The target is a mammalian galectin, or one domain of it, from a protein family known for recognizing β-galactoside sugars. The site lies on its β-strands, and the binder is a nanobody. Every structure and outcome here is a computational prediction, and none has been measured in an assay.

Target sequence: MPVQFEAFCSGGLVPGWSLIVQGQSNSKDDEFEINFLSESGEIAFHFKPRFSNGTLIFNSFQGSRWGEEEVYNVFPLELKEPFEIEIFSDSEYFHVFIQENKVAQYEHRLKPLASITKVDGRL

Starting nanobody: QVQLQESGGGLVQPGGSLRLSCAASGSTISGKYVGWYRQAPGKQREPVAISFIENITAYAEPVKGRFTISRDNAQNKVYLQMNSLKPEDTAVYYCWLFDKDLGRRSWGQGTQVTVSS

The two are predicted to dock like this:
Amino acid sequence: MPVQFEAFCSGGLVPGWSLIVQGQSNSKDDEFEINFLSESGEIAFHFKPRFSNGTLIFNSFQGSRWGEEEVYNVFPLELKEPFEIEIFSDSEYFHVFIQENKVAQYEHRLKPLASITKVDGRL
Amino acid sequence: QVQLQESGGGLVQPGGSLRLSCAASGSTISGKYVGWYRQAPGKQREPVAISFIENITAYAEPVKGRFTISRDNAQNKVYLQMNSLKPEDTAVYYCWLFDKDLGRRSWGQGTQVTVSS
Repeated sequence: MPVQFEAFCSGGLVPGWSLIVQGQSNSKDDEFEINFLSESGEIAFHFKPRFSNGTLIFNSFQGSRWGEEEVYNVFPLELKEPFEIEIFSDSEYFHVFIQENKVAQYEHRLKPLASITKVDGRL
Repeated sequence: QVQLQESGGGLVQPGGSLRLSCAASGSTISGKYVGWYRQAPGKQREPVAISFIENITAYAEPVKGRFTISRDNAQNKVYLQMNSLKPEDTAVYYCWLFDKDLGRRSWGQGTQVTVSS
């Protein structure tokens, strides 16, 4: 079952916040993802590490369709090792850090940011 | 009905540390969002740190890397470890709890933190 929680209940996403997610993946077949969502279920920020080919996948889901994928080939996650992922949001980008190293940035596609009220983690 | 009581505030020099505690009564904090807000004189109350579940936390940029939120569900307490304190951290710090199932927010009375030489 996906774990869903309301990360921004005080008026949605505010620039200047960092979300810290700690976890561990034990198999290449383990899929996890982090999604930032609106109340209507649009996905402002979809982040999916793929252990099978060592890539980081970013996208958004609006108007009942996915946008263009952004793919990064930097993959600092290791199976069976604890990880820490930070997602820092400013007014222009989501900035993604893994093990304290910046690995990606993702320009905001869904606005206003205040409409982003939930985080969904399939860990 | 949840009641929240903060403690651990005080006067500290720049670069110093403080640990704030929040004791909850009237309901468990388990399964609820808990956190800390602060309000400096003449400013709006702002969020500082929130624990959503044990392994998922959020921090405001000015405190990230210096402050650490933690929770003890068994003792029904929330903590804020504040390191490398700066004068701009001077504020009243409020413990906060949100019960998403009831749509209810609860606030503590606040504890003063003053960072000054």

Residues are numbered sequentially along each chain, without an antibody numbering scheme. The site covers the target's Gln4 to Phe8 and Gly16 to Gln22, plus Glu86, Phe88 and Val119. The nanobody's CDR2 lies along it, with Asn55, Thr57 and Tyr59 making backbone hydrogen bonds to the target's Gln22, Ile20 and Ser18. Each round mutates the nanobody and compares it with the baseline, the best design so far.

What happens when N55G removes a side chain from CDR2? Predicted binding is weaker, and the baseline stays. Asn55 rests against the target's Gln22 and hydrogen bonds to it, while the glycine variant has no reliable docked structure. Lost contact and a more flexible backbone are both plausible causes.

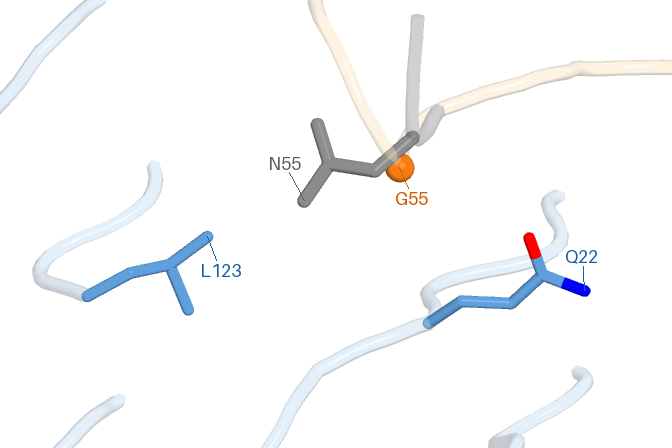
N55G beside the target's Gln22 and Leu123, with the old side chain gray, the new one orange and target residues blue. The close-ups each come from a single predicted structure, whose polar contacts are dashed; the text goes by what most predictions agree on, which may be fewer bonds.

How does F52I/N55S fare? Predicted binding is about the same, so neither mutation is kept. Ser55 retains the backbone bond and packing with the target's Gln22, though a second hydrogen bond goes. Ile52 still touches the target's Phe5 but gives up Ala7 and Leu19. Together, these smaller side chains seem tolerable.

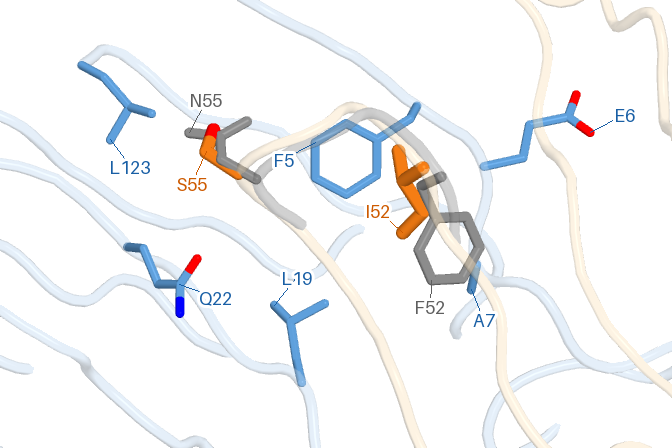
F52I/N55S with the target's Phe5, Ala7, Leu19 and Gln22.

What does an aromatic ring do in I56F? The variant is far less likely to bind, by the model, and is dropped. Ile56, in CDR2, sits against the target's Phe5 and Leu19. With phenylalanine the model cannot settle on a binding position, perhaps because the ring is too large for that space.

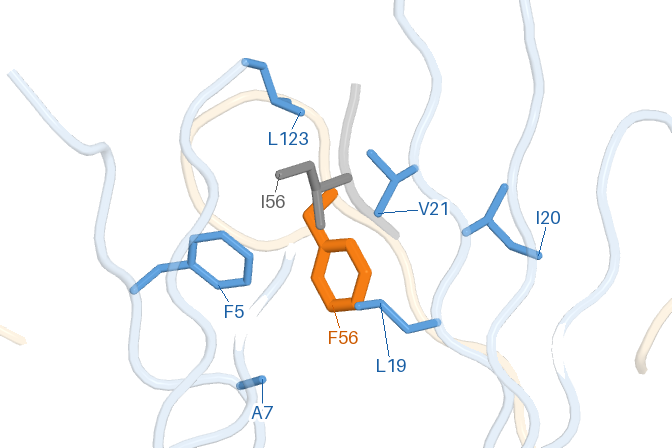
I56F laid onto the earlier design's pose, near the target's Phe5, Leu19 and Val21.

And I56V, which takes away one carbon? Predicted binding is stronger, and this becomes the baseline. Val56 keeps the contacts with the target's Phe5 and Leu19 and adds Val21. The shorter hydrophobic side chain probably lets the strand settle more snugly against the target.

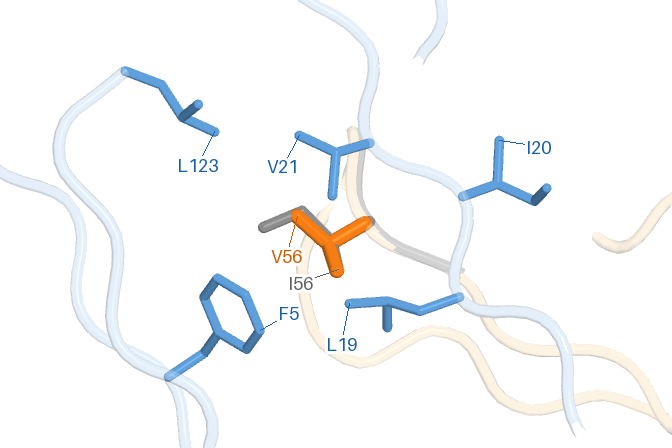
I56V among the target's Phe5, Leu19 and Val21.

What comes of I53P/V56S? This is expected to be a much weaker binder, and it is set aside. Both original CDR2 residues touch the target's Phe5, and the variant has no dependable pose. Proline may distort the loop, and serine puts a hydroxyl among greasy neighbors, but their effects cannot be separated.

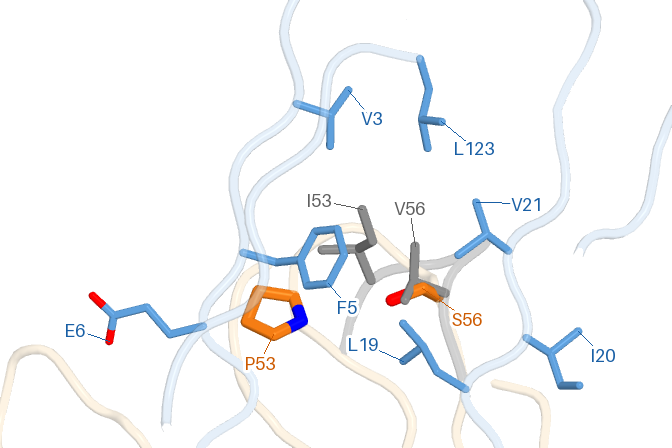
I53P/V56S laid onto the earlier design's pose, around the target's Phe5, Leu19 and Val21.

Over in CDR1, what does Y33L do? Predicted binding is essentially unchanged, and Tyr33 stays. Leucine trades a hydrogen bond to the backbone of the target's Glu6 for packing against Ala7. Elsewhere, the nanobody's Phe52 reaches the target's Val119, and its Lys64 reaches Ser18. The gains may simply offset the loss.

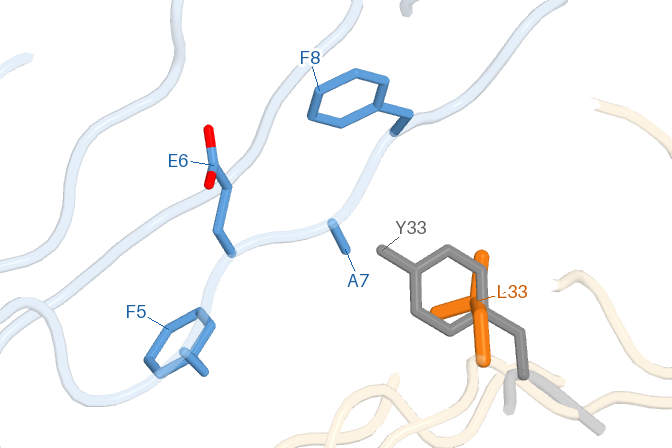
Y33L next to the target's Glu6, Ala7 and Phe8.

What about F52I/R105I? The model expects a stronger binder, and both mutations join the baseline. Ile52 contacts the target's Ala7, as Phe52 did. In CDR3, Arg105 only grazes the target's Ser10, and Ile105 makes no consistent contact. These contacts do not explain the gain, and neither mutation is tested alone.

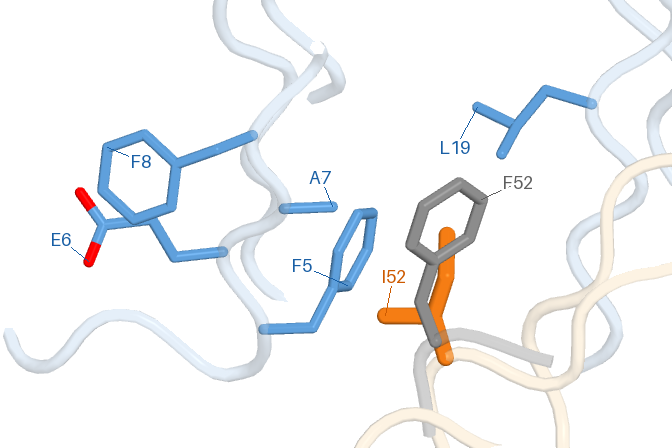
F52I near the target's Phe5, Ala7 and Leu19.

Farther along CDR2, what is the effect of A58V/Y59N? Predicted binding is much weaker, so the baseline holds. Val58 touches the target's Trp17 but loses Leu19, while Asn59 keeps the backbone bond to Ser18 but loses the tyrosine's packing on Ile20. The nanobody's Ile50 also parts from Trp17. Thinner hydrophobic contact is a likely cause, and either mutation could contribute.

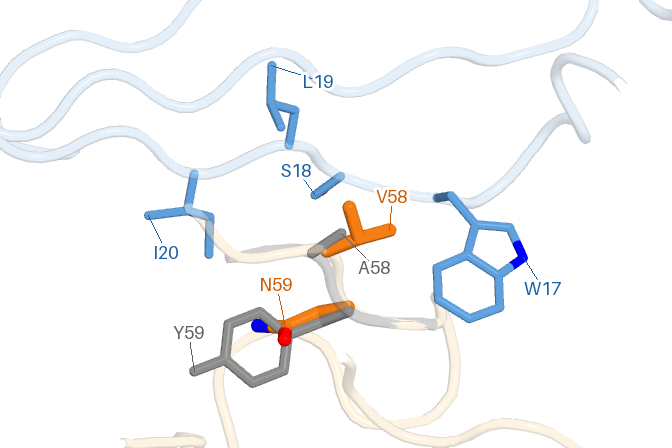
A58V/Y59N along the target's Trp17, Ser18, Leu19 and Ile20.

How do the two aromatics of Y33F/I52W turn out? By the model, binding becomes far less likely, and the pair is discarded. In the baseline, Tyr33 hydrogen bonds to the backbone of the target's Glu6 and Phe8, and both it and Ile52 touch Ala7. The variant cannot be placed with confidence. Phenylalanine lacks the bonding hydroxyl, and tryptophan may crowd the site.

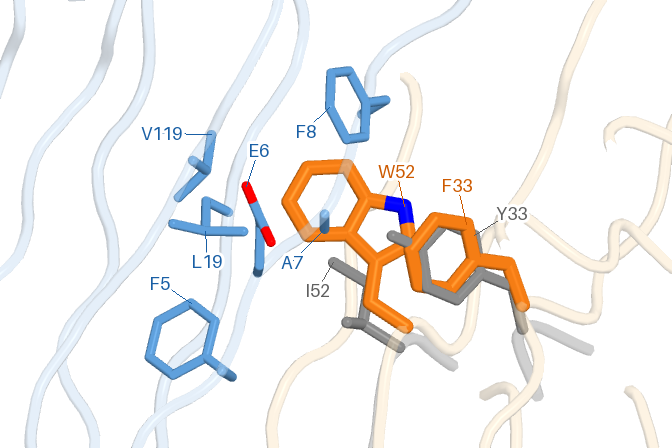
Y33F/I52W with the target's Phe5, Glu6, Ala7 and Phe8.

Where does Y33A/A58T lead? Predicted binding is again much weaker, and nothing is carried forward. Ala33 loses all lasting contact with the target. Thr58 still meets the target's Trp17 and Leu19, but Ile50 leaves Trp17, as it did with Val58, hinting that a branched residue here disturbs its neighbors. A new salt bridge from the nanobody's Lys100 to the target's Glu6 is apparently not enough to compensate.

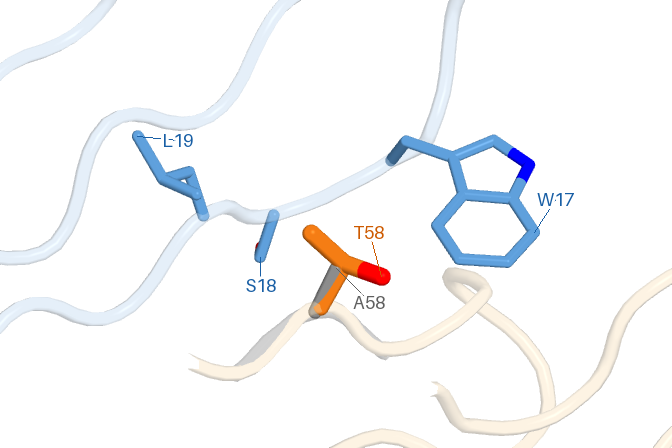
A58T beside the target's Trp17, Ser18 and Leu19.

What does V56W bring? The result is expected to be a far weaker binder, so Val56 remains. Valine nestles among the target's Phe5, Leu19 and Val21, whereas tryptophan yields no trustworthy complex. As with phenylalanine, excess bulk is the natural explanation.

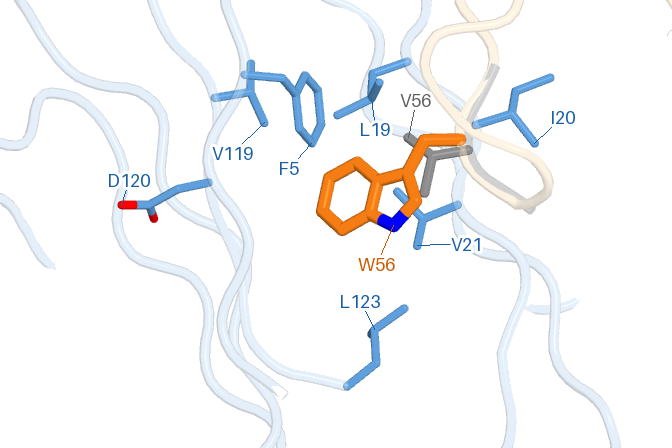
V56W with the target's Phe5, Leu19, Val21 and Val119.

What if V56I restores the starting residue? Predicted binding is weaker, and the baseline keeps valine. Ile56 touches the target's Phe5 and Val21 but misses Leu19. Valine has now outdone isoleucine in two backgrounds, suggesting that even one extra carbon worsens the fit.

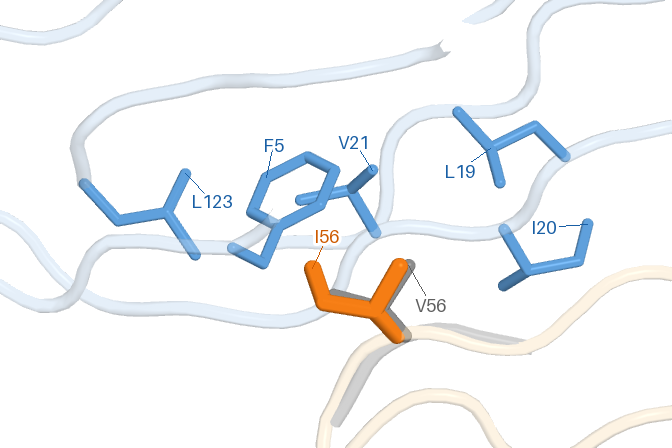
V56I among the target's Phe5, Leu19 and Val21.

What does the amide of Y33N do in CDR1? Predicted binding is much stronger, making this the new baseline. Asn33 keeps the hydrogen bond to the backbone of the target's Glu6 and the contact with Ala7, though the bond to Phe8 goes. In CDR3, Phe98 now lies against the target's Phe8, and Lys100 forms a salt bridge with Glu6. A compact polar residue may satisfy the target's backbone while leaving room for CDR3 to approach.

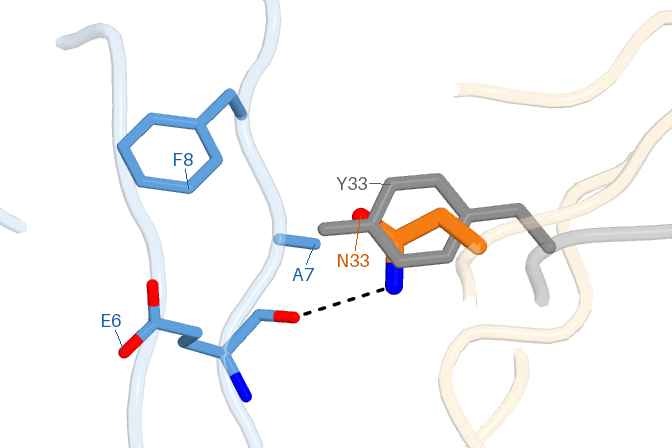
Y33N beside the target's Glu6, Ala7 and Phe8.

How does I53V/A58E compare? It is much less likely to bind, by the model, and is not kept. Ile53 had been touching the target's Phe5, and Ala58 its Trp17 and Leu19, but the variant finds no convincing pose. A charged glutamate against that hydrophobic surface is the likelier culprit, although Val53 is not tested separately.

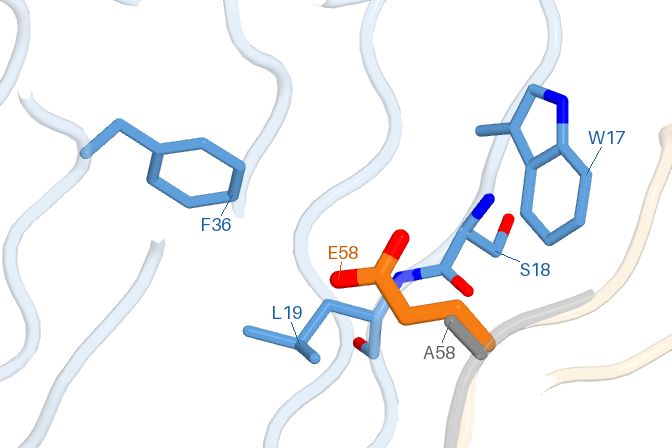
A58E laid onto the earlier design's pose, by the target's Trp17, Ser18 and Leu19.

With Asn33 in place, what does V56F do? Predicted binding is far weaker, and the baseline stands. Val56 contacts the target's Phe5 and Val21 in this design, and replacing it leaves the model unsure where the nanobody sits. The space still appears too tight for a ring.

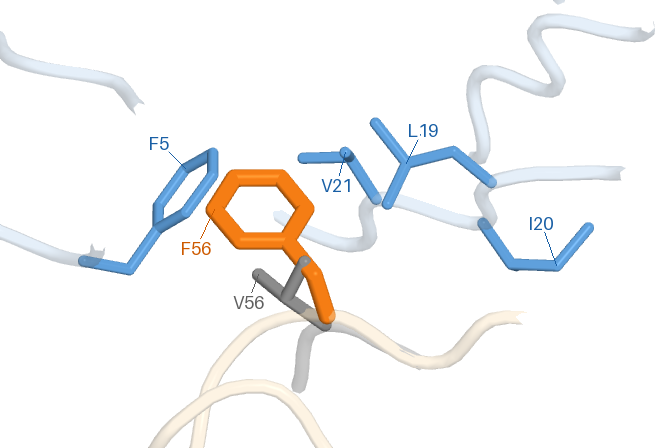
V56F laid onto the earlier design's pose, near the target's Phe5, Leu19 and Val21.

And what of a ring elsewhere in CDR2, with I53F? This is expected to be a weaker binder, so Ile53 stays. Isoleucine rests on the target's Phe5, while phenylalanine shifts to Val3, nearer the start of the chain. That contact seems a poor substitute.

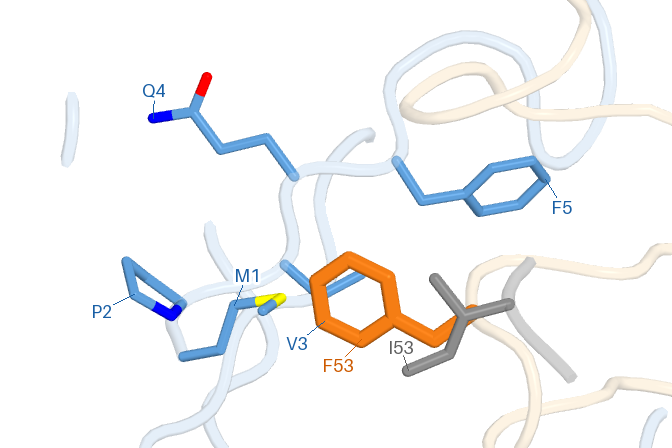
I53F near the target's Val3, Gln4 and Phe5.

The best design overall carries Y33N/F52I/I56V/R105I. Its predicted binding is much stronger than that of the starting nanobody, and the model is confident in its interface.

Final nanobody: QVQLQESGGGLVQPGGSLRLSCAASGSTISGKNVGWYRQAPGKQREPVAISIIENVTAYAEPVKGRFTISRDNAQNKVYLQMNSLKPEDTAVYYCWLFDKDLGRISWGQGTQVTVSS

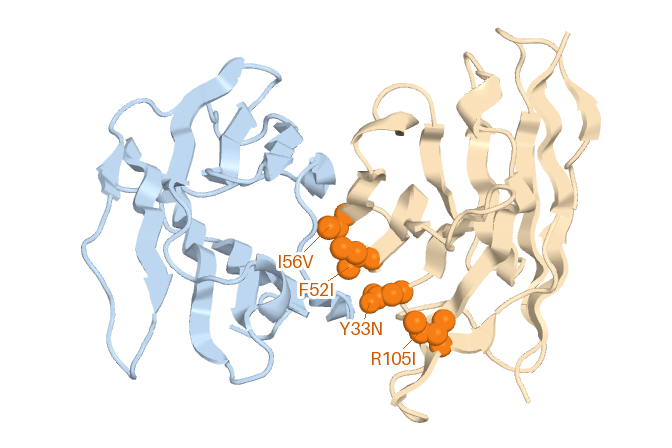
The whole final complex, with the target pale blue, the nanobody pale orange and the side chains that differ from the start as orange spheres.

For this target, the predictions favor a binder that pairs with a β-strand. The backbones of the nanobody's Asn55, Thr57, Tyr59 and Glu61 hydrogen bond to the target's Gln22, Ile20, Ser18 and Gly16. Around that ladder, they favor compact hydrophobic side chains: valine at 56 against the target's Phe5 and Val21, isoleucine at 53 against Phe5, and alanine at 58 against Trp17 and Leu19. The nanobody's Pro47, Ile50 and Ala60 also cover Trp17, and Tyr59 covers Ile20. Isoleucine at 52 is compatible with this arrangement, though its own contribution, like that of Ile105, is unresolved.

At position 33, the model prefers asparagine, which bonds to the backbone of the target's Glu6 and comes with a contact between the nanobody's Phe98 and the target's Phe8. Two lysines add salt bridges, Lys100 to the target's Glu6 and Lys64 to its Glu86.

The predictions argue most clearly against aromatic rings at 56, and also against phenylalanine at 53 and glycine at 55. Larger or charged residues at 58 look risky, as do Trp52, Pro53 and Ser56, but each of those appears only alongside another mutation.